Biochemist: What surface does this nanobody cover on its target, an avidin family protein from Paraburkholderia caballeronis?

Structural biologist: Several strands and their adjoining loops, mixing aromatic, aliphatic and charged side chains. Every structure and binding outcome here is computed, not measured.

Biochemist: The target sequence is: MKHDRLIAALVACACHASAGFAQTASALTKDELQRMLPGTTVVSTGIGGASHHWTNDAGGTFTATSDEMGRGRSSTAQGGWHVSDDGKYCVHVDWKRYTEDWCAPVVQTADGKYTLVQGGSAGAPTQIEISR

The starting nanobody is: QVQLQESGGGLVQPGGSLRLSCAASGSVSSIIIYGWYRQAPGKQRELVAAISSDRITKYADSVKGRFTISRDNAKNTVYLQMNSLKPEDTAVYYCTAQQGYSPIIYWGQGTQVTVSS

Predicted complex (target, then binder):
Amino acid sequence: MKHDRLIAALVACACHASAGFAQTASALTKDELQRMLPGTTVVSTGIGGASHHWTNDAGGTFTATSDEMGRGRSSTAQGGWHVSDDGKYCVHVDWKRYTEDWCAPVVQTADGKYTLVQGGSAGAPTQIEISR
Amino acid sequence: QVQLQESGGGLVQPGGSLRLSCAASGSVSSIIIYGWYRQAPGKQRELVAAISSDRITKYADSVKGRFTISRDNAKNTVYLQMNSLKPEDTAVYYCTAQQGYSPIIYWGQGTQVTVSS
């Protein structure tokens, strides 16, 4: 994973430490997240080209799609998102055999997209892109 | 909630074999995909092999025919059998695990494999 040991890279922008200097962009505030997230598309990349994606509907819900190892096999699940009082993007997805549940701070990357930084709850993804 | 512990790395001659093992502990019942990645000095980390819960596999082209990934779901353990090893296989090998269809990926600390005469 070419950008993930750098974590921030590998959260798409070559950074690894939550307070590292490669992470100079500040995390978005609660109000900024609430304005930015509605309508954005989220893509998370997993092992072997697996991916999870959804669109943050303004009403706080979505249908998530998971493509196992990039092979066209997919499943869907119902999920929701919100912004926490301390300014984190929070996600819950009811997969058939597993509940995904995490919150994490968000930063804007140099290409104008967004990603997660360390400082979130255990289990927040390390390779995720949020964009329009 | 998932910890990964690799073993089986070491020094081996060209043409030799090694078997890597990775034991998963913690919240292991939801693991769908295991993987092995490697990183040589000065290079980017690359996928070596991945295996799904249904034992569907994927391999990097550079290792096809020489490496075999397998898993023992009763022991929550993934293996990488590495045959016909070459100096270019020298790297730190990382075990990875992915829970469910979540983007959450857990990583081991890595084990060194050195192929040298």
């Amino acid at each position: 994973m070419k950008h993930d040991r750098l974590i921030a890279a590998l959260v798409a922008c070559a950074c690894h430490a939550s307070a590292g200097f490669a992470q100079t962009a500040s995390a978005l505030t609660k109000d900024e997240l609430q304005r930015m997230l509605p309508g954005t598309t989220v893509v998370s990349t997993g092992i072997g080209g697996a991916s999870h994606h959804w669109t943050n509907d303004a009403g706080g819900t979505f249908t998530a799609t998971s493509d196992e190892m990039g092979r066209g096999r997919s499943s869907t699940a119902q999920g929701g998102w919100h912004v926490s009082d301390d300014g984190k993007y929070c996600v819950h997805v009811d997969w058939k055999r597993y509940t995904e549940d995490w919150c994490a701070p968000v930063v804007q990357t140099a290409d104008g997209k967004y990603t997660l930084v360390q400082g979130g709850s255990a289990g927040a993804p390390t390779q995720i892109e949020i964009s329009r | 909630q998932v910890q990964l512990q690799e073993s089986g790395g070491g020094l081996v001659q060209p043409g030799g074999s090694l078997r890597l093992s990775c034991a998963a502990s913690g919240s292991v019942s939801s693991i769908i995909i295991y993987g092995w990645y490697r990183q040589a000095p000065g290079k980017q980390r690359e996928l070596v092999a991945a295996i799904s819960s249904d034992r569907i596999t994927k391999y990097a082209d550079s290792v096809k025919g020489r490496f075999t990934i397998s898993r023992d779901n009763a022991k929550n353990t993934v293996y990488l059998q590495m045959n016909s090893l070459k100096p270019e296989d020298t790297a730190v090998y990382y075990c990875t695990a992915q829970q469910g269809y979540s983007p959450i990926i857990y990583w081991g600390q890595g084990t060194q494999v050195t192929v040298s005469s």

Numbering is sequential along each chain. Substituted residues are the binder's, and their partners the target's. In CDR3, Gln98 packs against Ile47 and hydrogen-bonds to its backbone. Is Q98Y affinity-enhancing, affinity-reducing or neutral?

Structural biologist: Affinity-reducing, by prediction, with no reliable pose. Tyrosine probably cannot reproduce the amide's hydrogen bond in that space.

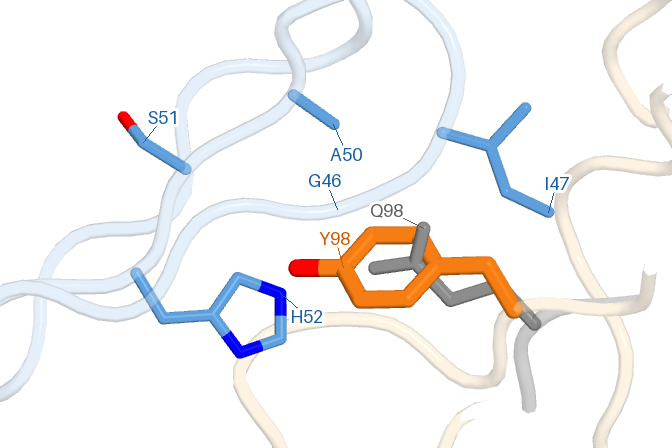
Q98Y, overlaid on the starting pose near target Ile47 and His52, with the old side chain gray, the new orange and target residues blue. In every panel, a dashed line is a polar contact in that particular model; the description keeps to bonds found in a majority of the models.

Biochemist: Ile33 in CDR1 rests against Ile47 and Met69. Would ordering I33V give me a better binder?

Structural biologist: No, a worse one is predicted, and its placement is uncertain. Losing a methyl group may loosen this hydrophobic cluster.

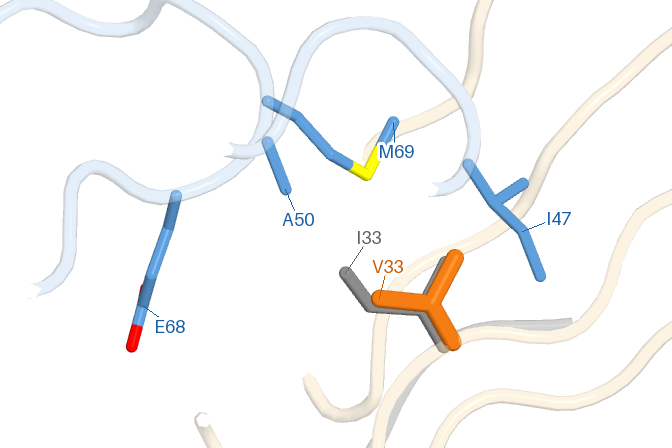
I33V beside target Ile47 and Met69.

Biochemist: Gly35 in CDR1 grazes Ile47. Does G35E favour binding or disfavour it?

Structural biologist: Disfavours it in the model, leaving no dependable pose. A carboxylate may be too large and polar beside Ile47.

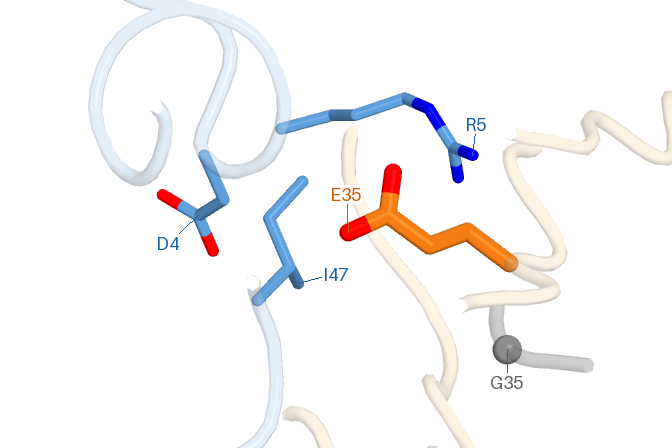
G35E with target Asp4, Arg5 and Ile47.

Biochemist: Ile56 in CDR2 touches Met69 and Arg71, and Ile104 in CDR3 touches Gly123. Would I56D with I104L help or hurt the interaction?

Structural biologist: Help, the predictions say, so this variant becomes the current lead. Asp56 lies against Arg71 and forms a salt bridge with Arg73, while Leu104 reaches Trp102, Leu116 and Gln118. Charge pairing and hydrophobic packing could both contribute, but their shares cannot be separated.

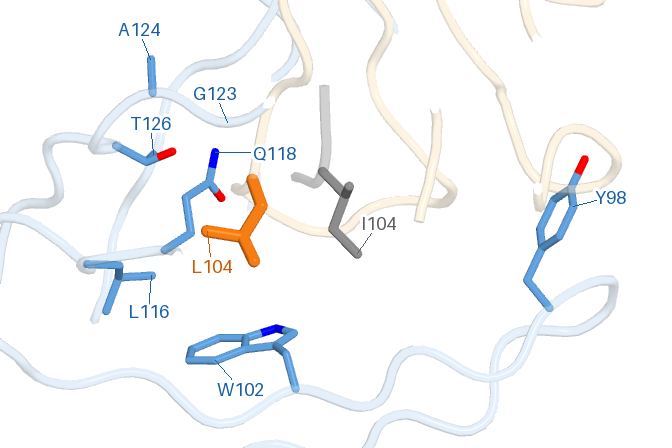
I104L among target Trp102, Leu116 and Gln118.

Biochemist: Tyr101 in CDR3 packs against His52, Ser66 and Trp95, with a backbone hydrogen bond to His52. Does Y101V help or hurt?

Structural biologist: It is predicted to hurt, and no convincing pose emerges. Valine is probably too short to span that surface.

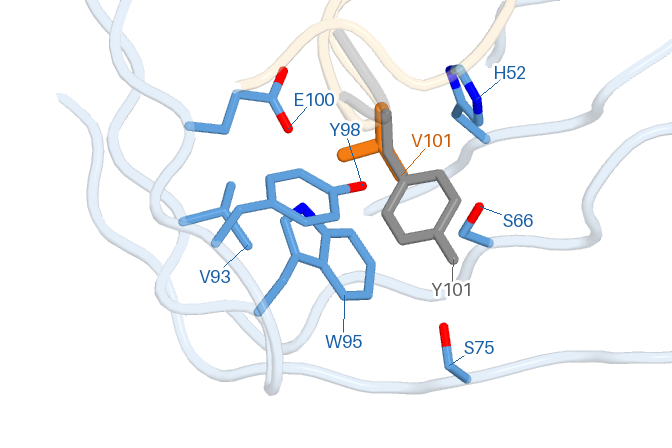
Y101V near target His52, Ser66 and Trp95.

Biochemist: Tyr34 in CDR1 brushes Ile47, and Ser102 in CDR3 meets Glu100. How would you categorise Y34K with S102H?

Structural biologist: Strongly affinity-reducing in the prediction, without a trustworthy pose. Lysine might disturb the nanobody's own packing, or histidine might crowd the interface; either could be responsible.

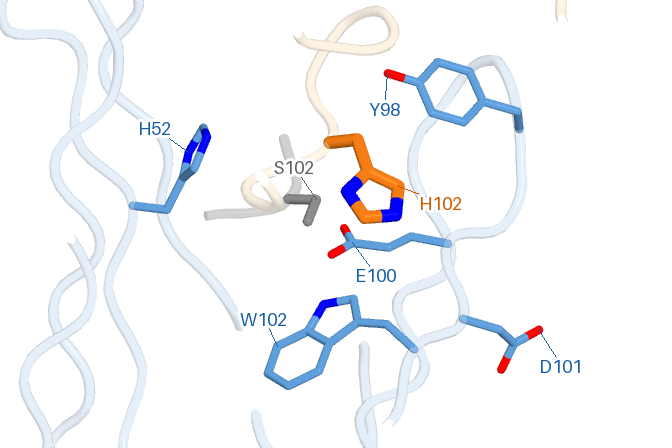
S102H near target His52, Tyr98 and Glu100.

Biochemist: Ser52 in CDR2 only skims Glu68 and Met69. Would S52R get me a better binder?

Structural biologist: No, a roughly equivalent one is expected, so it is not kept. The arginine pairs with Glu68 and touches Met69, but approaches Arg71, Arg73 and Arg97. Repulsion may cancel the attraction.

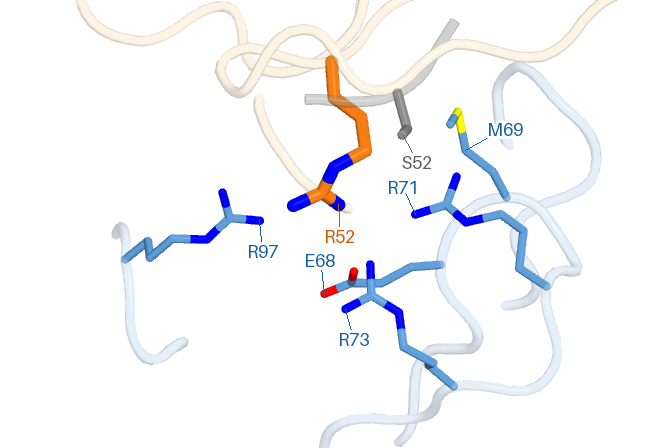
S52R among target Glu68, Met69, Arg71, Arg73 and Arg97.

Biochemist: Tyr106 in CDR3 has no consistent target contact. Does Y106F favour binding?

Structural biologist: Neither favours nor disfavours it, by prediction, and the current lead stands. Phenylalanine just grazes Gln118, suggesting that the hydroxyl matters little here.

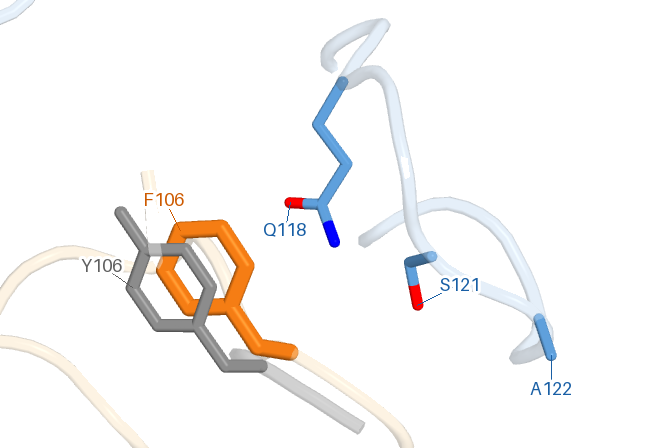
Y106F near target Gln118, Ser121 and Ala122.

Biochemist: Pro103 in CDR3 sits against Trp102 and Leu116, its backbone hydrogen-bonded to Thr126. Would P103I help or hurt the interaction?

Structural biologist: Help greatly, as modelled, and it joins the current lead. Isoleucine packs against Ser44, His52, Trp54 and Trp102, and its backbone bonds to Glu100. It likely fills this aromatic-lined patch better, and it supplies a backbone NH that proline lacks.

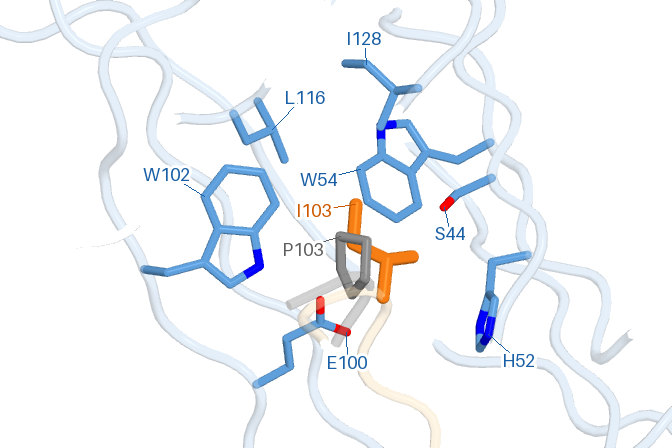
P103I among target Ser44, His52, Trp54, Glu100 and Trp102.

Biochemist: Leu104 now contacts Trp102 and Gln118. Does L104T help or hurt?

Structural biologist: The predicted binding suffers badly. Threonine touches Gly123 instead, and binder Ser102 loses its hydrogen bond to Glu100. A short, polar side chain seems unable to cover the tryptophan.

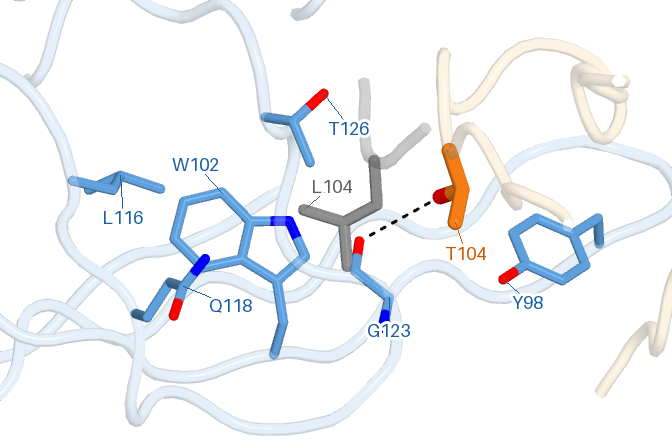
L104T near target Trp102, Gln118 and Gly123.

Biochemist: Gln98 now hydrogen-bonds to His52 as well as Ile47, and Tyr101 covers Ser66, Asp67, Ser75 and Trp95. Which category fits Q98V with Y101N?

Structural biologist: Sharply affinity-reducing, as computed. Val98 still touches Ile47 but loses both hydrogen bonds. Asn101 bonds to His52 and Ser66 and touches Trp95, but covers less surface. Both losses plausibly matter.

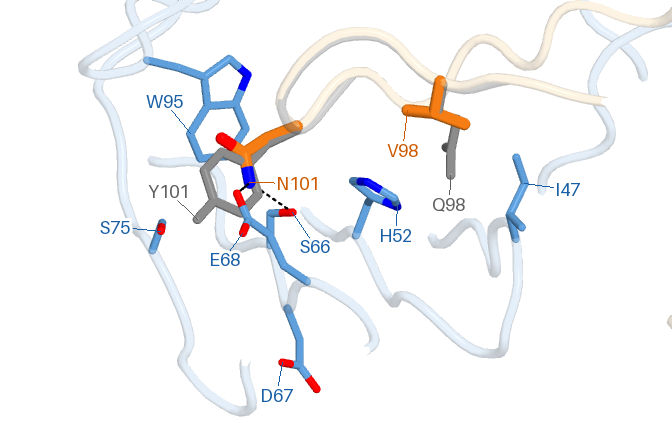
Y101N and Q98V with target Ile47, His52, Ser66 and Trp95.

Biochemist: Gly100 in CDR3 makes only glancing contact with Tyr98. Would ordering G100P improve on what I have?

Structural biologist: Yes, a better binder is predicted, and it becomes the current lead. Proline only brushes Glu68, Arg97 and Tyr98, so its contacts explain little. It may stiffen the loop in a useful shape. Elsewhere, binder Ile31 gains contact with Arg97, and binder Ile105 a backbone bond to Thr126.

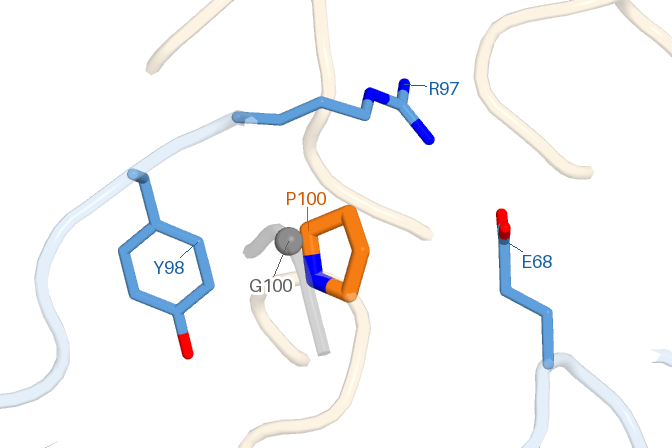
G100P near target Glu68, Arg97 and Tyr98.

Biochemist: Thr96 in CDR3 leans on Ile47. Does T96Y favour binding or disfavour it?

Structural biologist: Strongly disfavours it in the model, which finds no credible pose. There is probably no room for a ring here.

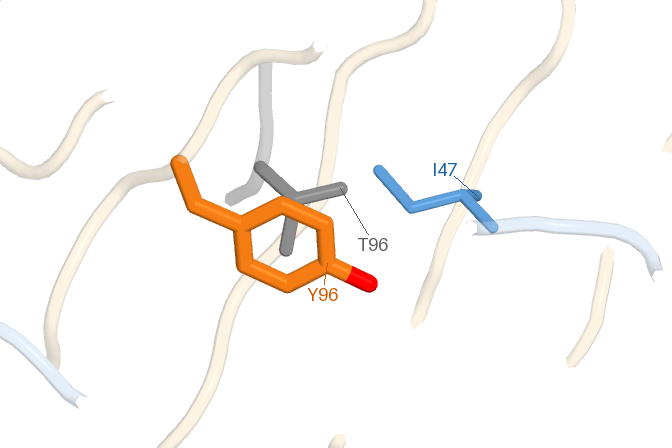
T96Y beside target Ile47.

Biochemist: In the current lead, Leu104 rests on Trp102. Would L104F help or hurt the interaction?

Structural biologist: Hurt, by prediction, although phenylalanine touches Trp102, Leu116, Gln118 and Thr126. Binder Tyr37, Gln98 and Tyr101 each lose a hydrogen bond, so the bulkier ring may shift the rest of the interface.

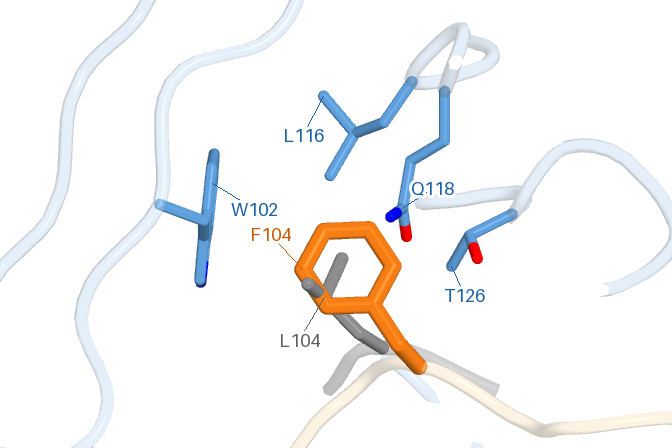
L104F among target Trp102, Leu116, Gln118 and Thr126.

Biochemist: Tyr101 spans Ser66, Asp67, Glu68, Ser75 and Trp95, with backbone bonds to His52 and Ser66, while Ser102 hydrogen-bonds to Glu100. Does Y101W with S102T help or hurt?

Structural biologist: The pair is expected to hurt. Thr102 keeps the Glu100 bond, but Trp101 lies against Trp95, Tyr98 and Glu100, trading both backbone bonds for one to Trp95. That shift is the likelier cause, though neither substitution is isolated.

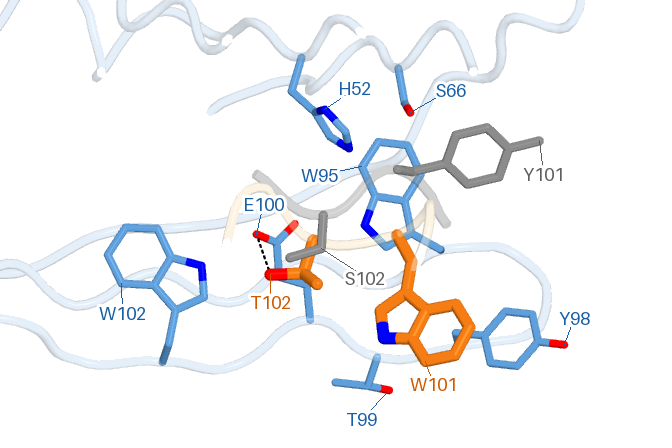
Y101W and S102T near target His52, Ser66, Trp95, Tyr98 and Glu100.

Biochemist: Tyr34 still only brushes Ile47. How would you categorise Y34H?

Structural biologist: Affinity-neutral in the prediction, so it is not adopted. Histidine makes the same faint contact, suggesting that either ring serves.

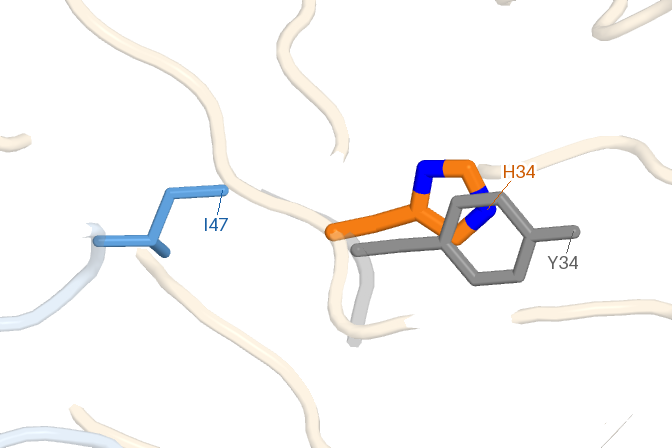
Y34H beside target Ile47.

Biochemist: Which design is best overall?

Structural biologist: The one carrying I56D, G100P, P103I and I104L. It is predicted to bind far better than the start, with a confidently modelled interface.

Its sequence is: QVQLQESGGGLVQPGGSLRLSCAASGSVSSIIIYGWYRQAPGKQRELVAAISSDRDTKYADSVKGRFTISRDNAKNTVYLQMNSLKPEDTAVYYCTAQQPYSILIYWGQGTQVTVSS

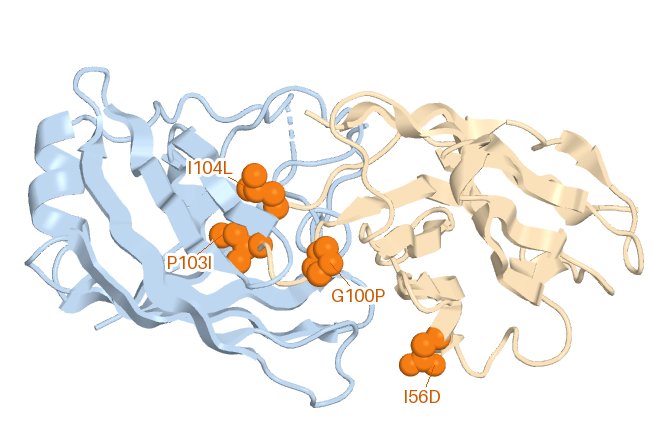
The final complex, with the target pale blue, the binder pale orange and the substituted side chains as orange spheres.

Biochemist: So what does this target want from a binder?

Structural biologist: The predictions favour an interface carried mainly by CDR3. They favour isoleucine at binder position 103 against target His52, Trp54 and Trp102, and leucine at 104, where threonine seems too small and phenylalanine too bulky. Proline suits position 100, and Tyr101 appears to fit the target's Ser66 and Trp95 surface best among the residues tried. Around target Ile47, they favour keeping the binder's hydrogen-bonding Gln98, hydrophobic Ile33, and small Gly35 and Thr96. Binder Asp56 complements the target's arginines, pairing with Arg71 in the final model, although its benefit is never isolated.

They argue against added bulk or charge near target Ile47, and against trimming the side chains that pack there. Extra positive charge near the target's arginines brings no predicted gain, nor do extra contacts that come at the cost of existing hydrogen bonds.